# A nanobody against a Bosea NIPSNAP family protein

The target is a NIPSNAP family protein from the bacterium Bosea. Its site combines a helical surface, bearing both hydrophobic and charged side chains, with nearby strands and a loop.

Target sequence: MIHQLRIYEIFERNKGAFHARFRDHAMRIMARHGFQIVAMWETASAGRTEFAYILAWPDNETRTAHWTTFLADPEWIEIKRVTSIEYGNLVGIVEDRIMTLTDYSPTGAISA

Starting nanobody (VHH, 123 residues): QVQLQESGGGLVQAGGSLRLSCTTSGFTSPLVVVSWFRQAPGEEREFVGAIIVADGKTWYADSVKGRFTISRDNAKNTFYLQMNSLKTEDTAVYYCAAIDFTRAYMDDDYIYWGQGTQVTVSS

Computed backbone of the complex, before any changes:
Amino acid sequence: MIHQLRIYEIFERNKGAFHARFRDHAMRIMARHGFQIVAMWETASAGRTEFAYILAWPDNETRTAHWTTFLADPEWIEIKRVTSIEYGNLVGIVEDRIMTLTDYSPTGAISA
Amino acid sequence: QVQLQESGGGLVQAGGSLRLSCTTSGFTSPLVVVSWFRQAPGEEREFVGAIIVADGKTWYADSVKGRFTISRDNAKNTFYLQMNSLKTEDTAVYYCAAIDFTRAYMDDDYIYWGQGTQVTVSS
């Protein structure tokens, strides 16, 4: 099992639209493509607002395959087109890290 | 520059056939998916079908399944939408879209669109 940390720069001027797109559309479409979201956070760091989330994958091959089908999902493509016309870019810089759990990490799900 | 150009639109009678083309150029990394969409006046843009470039797998909206077929010509960087048994409700502007996954993974703006081609199906 591997984990994937995604950190998005998001913008105070339109983060409401970002959260609506992620909460109301991206999560559902990601679930359709076999994504397992561990948790999601918003934070202010390094002088910007960030949205961070962790994905769990059985292996890298599955991660790559499911990302491919998600990004090509026609419902997702249309949602991105519509939000781009209405709000412009909702995401700025993206950071992406593939991580392996250490053997001394606490055992258990991250819960709210 | 990345470009997509649709062609082959026109007037056709109901029950007829038409083939649209989408010619792609200017990509610096492999295209991953090419999709067709359509938009009738006053309506939202609707998915028609898509092809995965690497393996040729296709899928279609229920409204066109069995009537429309997507294919490609690698030698020409061209993708086709073959439309058979056309109905008046197929009247729309047809767009092709291309996905560059090198950008998609790390960028919010990863979808390229053509300008569209008009298809009119008369009764």

All structures and binding outcomes here are computed, not measured. Numbering runs sequentially along each chain and follows no antibody scheme.

At the start, the binder's CDR3 loop supplies most of the interface. Its Tyr105 lies against target Trp67, and its Asp108 forms a salt bridge with target Arg21. Each mutant carries replacements in the best binder so far, the incumbent, and is ranked against it.

## CDR3 and a position in CDR2

Does the mutant with valine 53 to alanine and aspartate 109 to asparagine lose or gain affinity?

Result: It gains a great deal of predicted affinity and becomes the incumbent. Binder Asn109 hydrogen-bonds to target Asn89, whereas the aspartate had no lasting partner, and binder Ile111 now also meets target Lys80. Position 53, in CDR2, makes no stable contact either way. An amide can donate hydrogen bonds as well as accept them, which may help, but neither replacement is tested alone.

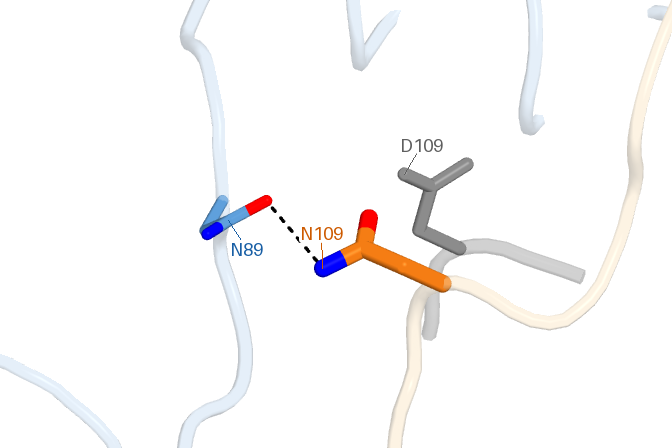
Aspartate 109 to asparagine beside target Asn89, with the old side chain gray, the new one orange and the target's residues blue. The close-ups each come from a single predicted structure, whose polar contacts are dashed; only those that persist from model to model count as bonds in the text.

Is binding better after aspartate 107 to serine, or not?

Result: Better, the prediction says, and the serine is kept. Both side chains only graze target Val94, so contacts do not explain the gain. A small, neutral residue may be easier to accommodate than a charge beside this hydrophobic one.

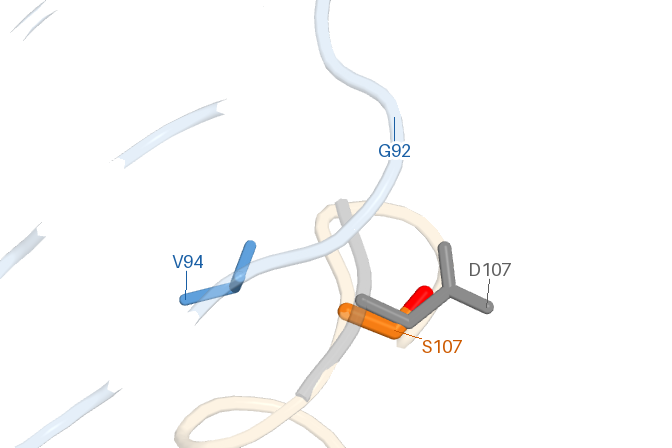
Aspartate 107 to serine, near target Gly92 and Val94.

## Against the target's helices

What would you expect from valine 33 to leucine, isoleucine 99 to valine and isoleucine 111 to aspartate together?

Result: Expect much weaker binding; the incumbent stays. Beforehand, binder Val33 rests on target Ala72, Ile99 on target Leu71 and Ile77, and Ile111 on target Ile77 and Lys80. The mutant cannot be placed reliably on the target. Disturbing several hydrophobic contacts at once may be the cause, but no single replacement can be blamed.

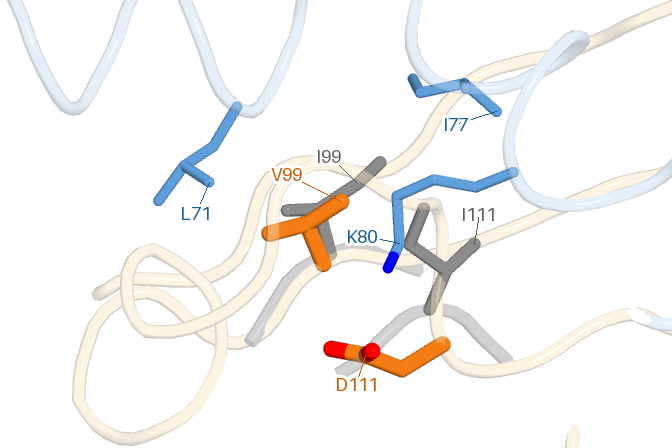
Isoleucine 111 to aspartate and isoleucine 99 to valine, overlaid on the earlier pose with target Leu71, Ile77 and Lys80.

What does phenylalanine 101 to leucine do to affinity?

Result: It raises predicted affinity, and this mutant takes over. Leucine sits against target Thr68 and Leu71 just as phenylalanine did. The smaller hydrophobic side chain may fit this arrangement more easily, though the unchanged partners leave the reason open.

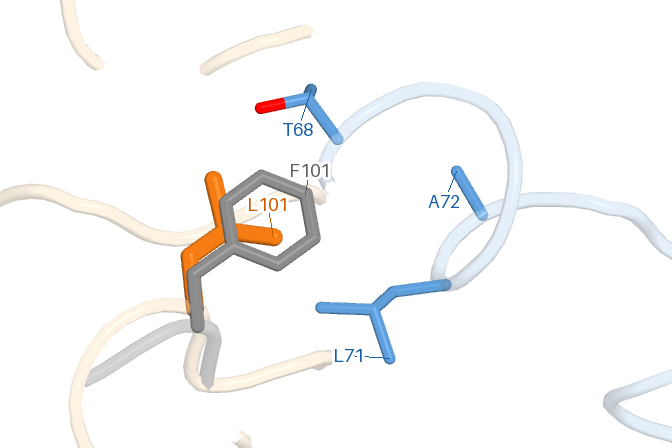
Phenylalanine 101 to leucine, with target Thr68, Leu71 and Ala72.

## Around the CDR3 tyrosines

Is affinity lost or gained with threonine 102 to aspartate, tyrosine 105 to isoleucine and isoleucine 111 to aspartate?

Result: Much is lost in the prediction, so none is kept. In the incumbent, Tyr105 lies on target Trp67 and hydrogen-bonds to target Arg63, with a backbone hydrogen bond to target Arg6. Binder Ile111 touches target Ile77 and Lys80, while Thr102 has no regular partner. No dependable pose emerges for the mutant, and the effects of its replacements cannot be separated here.

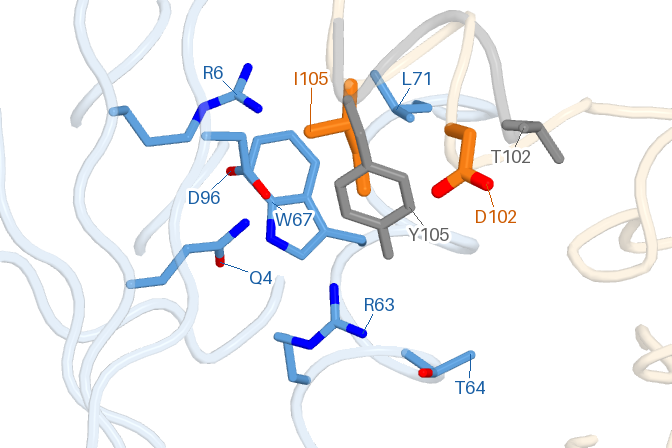
Tyrosine 105 to isoleucine and threonine 102 to aspartate, with target residues including Arg6, Arg63 and Trp67.

Does binding improve after leucine 101 to glycine, tyrosine 105 to phenylalanine and isoleucine 111 to phenylalanine?

Result: No, modelled binding is far worse, and the incumbent holds. Gly101 gives up the packing on target Thr68 and Leu71. Phe105 keeps target Trp67 and Arg6 but lacks the hydroxyl to bond with target Arg63, and Phe111 retains target Ile77 but not Lys80. Binder Val32 and Ile52 now reach target Thr68, while binder Phe37, Ile99 and Ala104 lose contacts. Any of these changes may contribute.

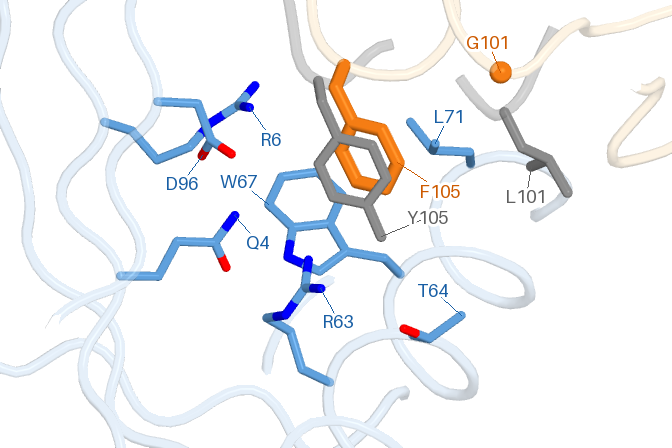
Tyrosine 105 to phenylalanine and leucine 101 to glycine, with target residues including Arg63, Trp67 and Leu71.

What should happen if binder tyrosine 110 is changed to glutamine?

Result: Expect far weaker binding, so the tyrosine stays. It lies against target Leu71 and Lys80 and hydrogen-bonds to target Trp76, whereas the glutamine mutant has no trustworthy placement. Glutamine can form hydrogen bonds, but it probably cannot stand in for the broad ring.

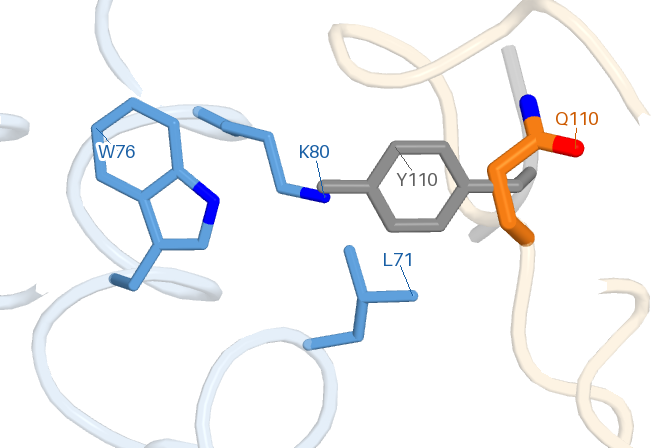
Tyrosine 110 to glutamine, with target Leu71, Trp76 and Lys80.

## The CDR2 edge

How does lysine 57 to glutamine affect affinity?

Result: Computed affinity holds about steady, and the incumbent is retained. Neither side chain engages the target consistently in this pose, which may be why removing the positive charge matters so little.

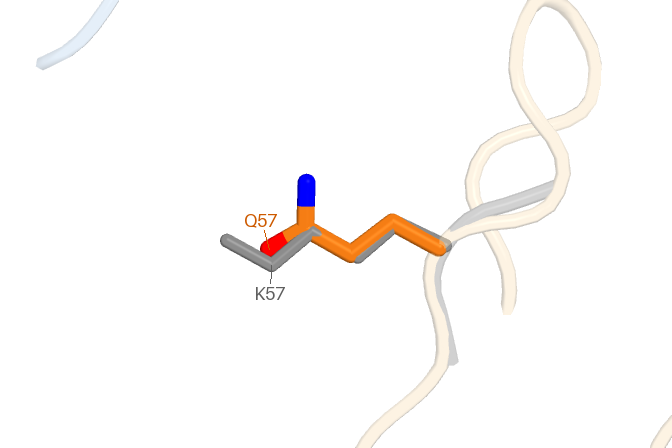
Lysine 57 to glutamine, with no target residue close enough to draw.

## Along CDR3

Does the tyrosine 110 to leucine mutant gain or lose affinity against the incumbent?

Result: It loses heavily in the prediction and is set aside. Leucine keeps none of the tyrosine's contacts with target Leu71, Trp76 and Lys80. Binder Tyr105 and Met106 gain contacts on the target's strands, but binder Ile99 and Ala104 lose others, and Asp108 loses its salt bridge to target Lys80. Since neither glutamine nor leucine substitutes, this pose seems to need tyrosine's ring, its hydroxyl or both.

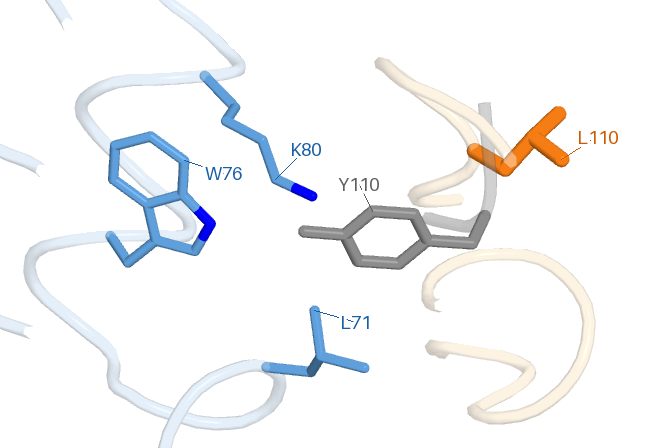
Tyrosine 110 to leucine, with target Leu71, Trp76 and Lys80.

Is binding better with tyrosine 105 to isoleucine alone, or not?

Result: It is predicted to be far worse, and the incumbent stands. This replacement by itself leaves the binder without a reliable pose. Branched, nonpolar isoleucine offers neither a flat ring for target Trp67 nor a hydroxyl for target Arg63, a likely reason for the loss. It could also account for the earlier triple mutant that contained it.

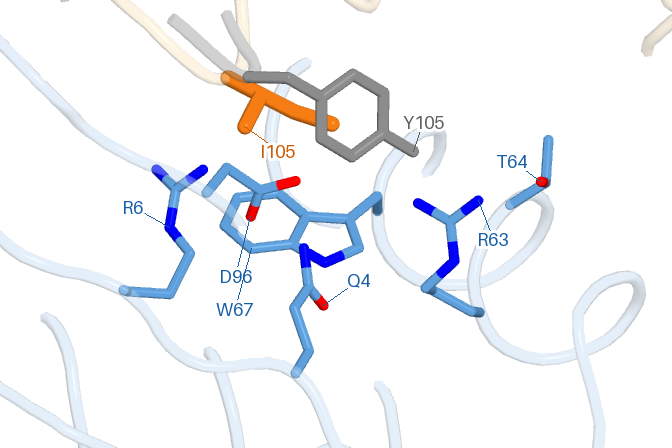
Tyrosine 105 to isoleucine, with target residues including Arg6, Arg63 and Trp67.

What would you expect of serine 107 to leucine?

Result: Expect weaker binding; serine remains. Leucine brushes target Gly92 as well as Val94 without settling firmly on either. Serine outranks both aspartate and leucine, suggesting that this spot suits a small, uncharged side chain.

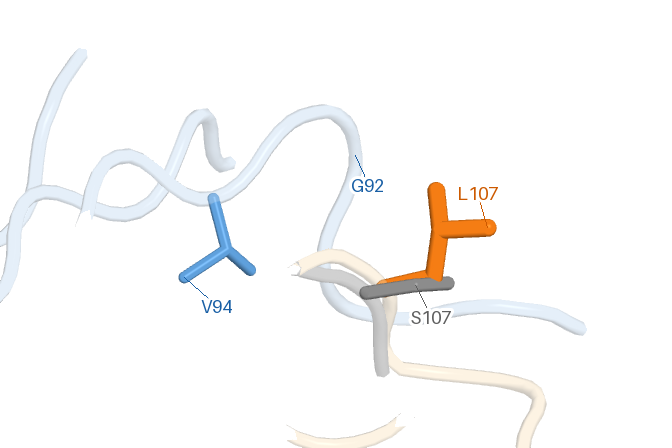
Serine 107 to leucine, near target Gly92 and Val94.

What do leucine 101 to phenylalanine and threonine 102 to lysine do to affinity?

Result: They lower predicted affinity sharply, and the incumbent is unchanged. Phe101 meets target Thr68 and Leu71 as leucine did, and position 102 still has no firm contact. Elsewhere, binder Trp59 comes off target Ala72. The direction agrees with the earlier preference for Leu101, but the lysine's share is unknown.

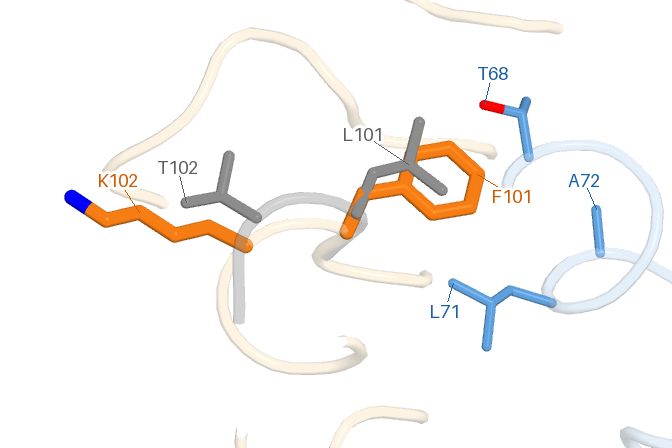
Leucine 101 to phenylalanine and threonine 102 to lysine, with target Thr68, Leu71 and Ala72.

Does asparagine 109 to threonine bring a loss or a gain in affinity?

Result: A large computed loss, so asparagine is kept. In this incumbent Asn109 only skims target Asn89, as does threonine, so the local contact explains little. Binder Ile99 leaves target Leu71, and Ala104 loses its backbone hydrogen bond to target Arg6, although binder Tyr105 and Met106 gain contacts. Threonine branches close to the backbone and may alter the loop's shape.

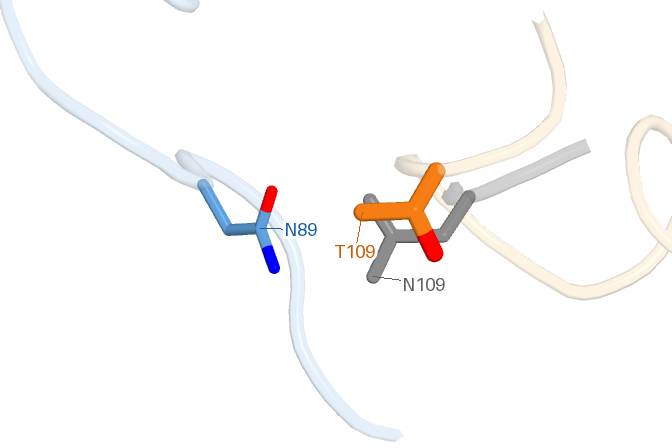
Asparagine 109 to threonine, beside target Asn89.

Is binding improved by aspartate 108 to tyrosine, or not?

Result: No, it is modelled as far worse, and the incumbent carries on. Asp108 forms salt bridges with target Arg21 and Lys80, has a backbone hydrogen bond to that lysine and touches target Val91. Tyrosine holds none of these, the pose shifts, and binder Ile111 parts from target Lys80. A compact acid appears to suit this positively charged spot much better than a bulky neutral ring.

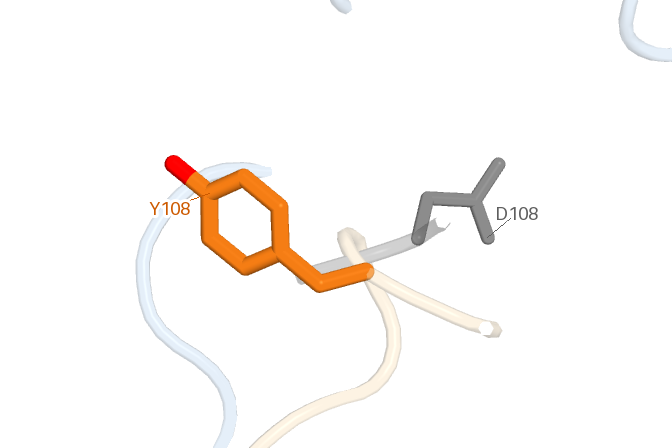
Aspartate 108 to tyrosine, with the old binder overlaid on the new pose and no target residue near enough to draw.

What would you expect from combining leucine 101 to phenylalanine, threonine 102 to lysine and isoleucine 111 to aspartate?

Result: Expect stronger binding; all three enter the new incumbent. The pose shifts, and Phe101 reaches target Trp67 as well as Thr68 and Leu71. Asp111 gives up the isoleucine's contacts with target Ile77 and Lys80 and, like Lys102, has no stable partner. Binder Val32 now meets target Ala72, Val33 moves from there to target Ile77, and Phe37 trades target Pro74 and Ile77 for Arg81.

The first two replacements ranked far worse without Asp111, so it makes the difference in this background, perhaps by letting the binder settle differently. It also appears in two much poorer mutants, so its benefit cannot be assumed elsewhere.

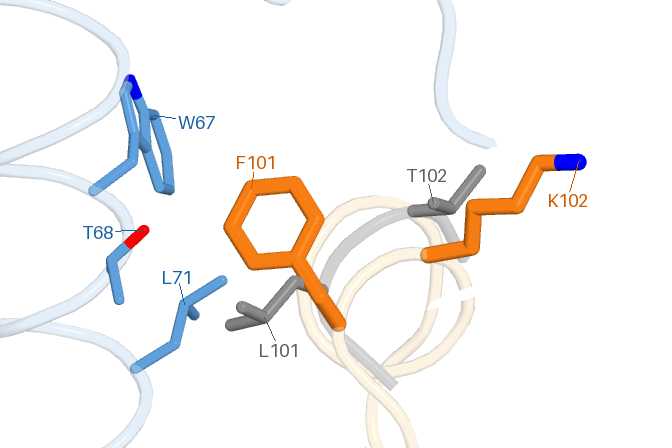
Leucine 101 to phenylalanine and threonine 102 to lysine, with target Trp67, Thr68 and Leu71.

## The CDR2 tryptophan and CDR3

What does tryptophan 59 to phenylalanine do to affinity?

Result: It greatly lowers predicted affinity, and tryptophan stays. Trp59 covers target Pro74 and Ile77 and hydrogen-bonds to target Glu78, while phenylalanine keeps only the proline contact. Its smaller ring and lack of an NH donor probably explain the drop.

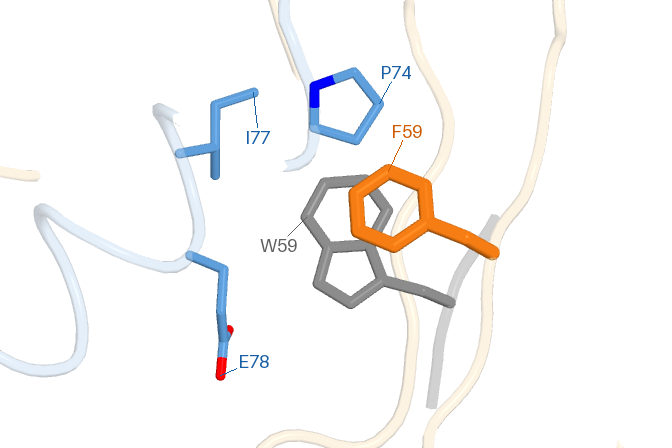
Tryptophan 59 to phenylalanine, with target Pro74, Ile77 and Glu78.

Is affinity gained or lost with tryptophan 59 to histidine, tyrosine 105 to valine and aspartate 108 to asparagine?

Result: A large loss is predicted, and the incumbent remains. The mutant has no credible pose from which to read contacts. Histidine shrinks the ring that lay on target Pro74 and Ile77. Valine lacks the tyrosine's means of bonding to target Gln4, Arg63 and Asp96, and asparagine removes the charge paired with target Arg21. Each could hurt, but their shares are unresolved.

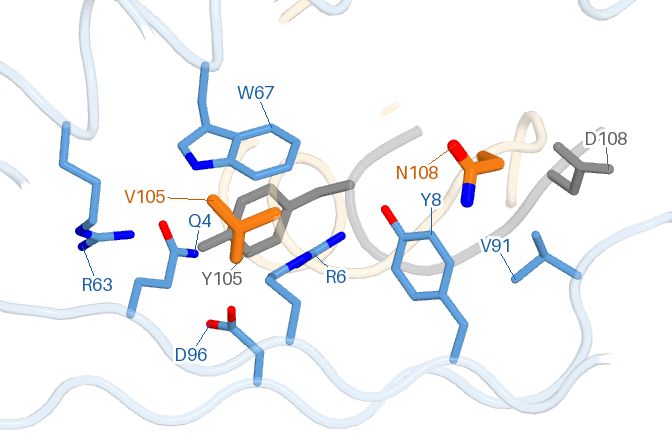
Tyrosine 105 to valine and aspartate 108 to asparagine, with target residues including Gln4, Arg63, Trp67, Val91 and Asp96.

## The whole interface

The best design overall carries Ala53, Lys102, Ser107, Asn109 and Asp111, with position 101 back at its original phenylalanine. It ranks far above the start, and its interface is predicted with confidence.

Final sequence: QVQLQESGGGLVQAGGSLRLSCTTSGFTSPLVVVSWFRQAPGEEREFVGAIIAADGKTWYADSVKGRFTISRDNAKNTFYLQMNSLKTEDTAVYYCAAIDFKRAYMSDNYDYWGQGTQVTVSS

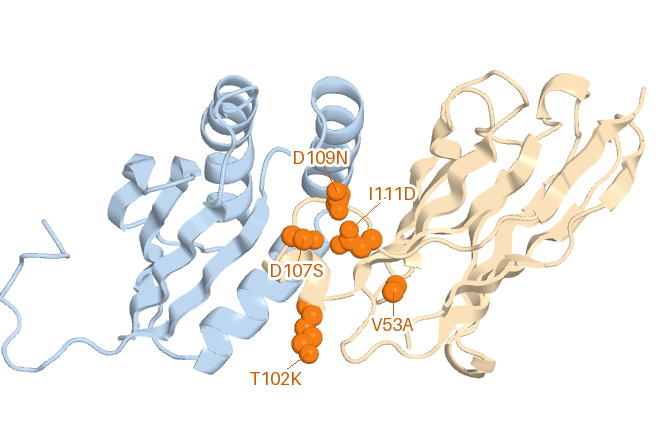
The final complex, with the target pale blue, the binder pale orange and side chains that differ from the start as orange spheres.

The predictions favor a binder with tyrosine at 105, lying on target Trp67 and Leu71 and bonding to target Gln4, Arg63 and Asp96. They also favor aspartate at 108 opposite target Arg21, and tryptophan at 59 across target Pro74, Ile77 and Glu78. Around these, they prefer a small neutral residue at binder position 107, asparagine at 109 and a hydrophobic side chain at 101. The best choices at 101 and 111 appear to depend on their neighbours and the pose.

The predictions argue against an aliphatic residue at binder position 105, a bulky neutral one at 108, a smaller ring at 59 and threonine at 109. Binder Tyr110 is not among the final pose's steady contacts, but both replacements in the earlier pose cost much predicted affinity, so it is safest left in place.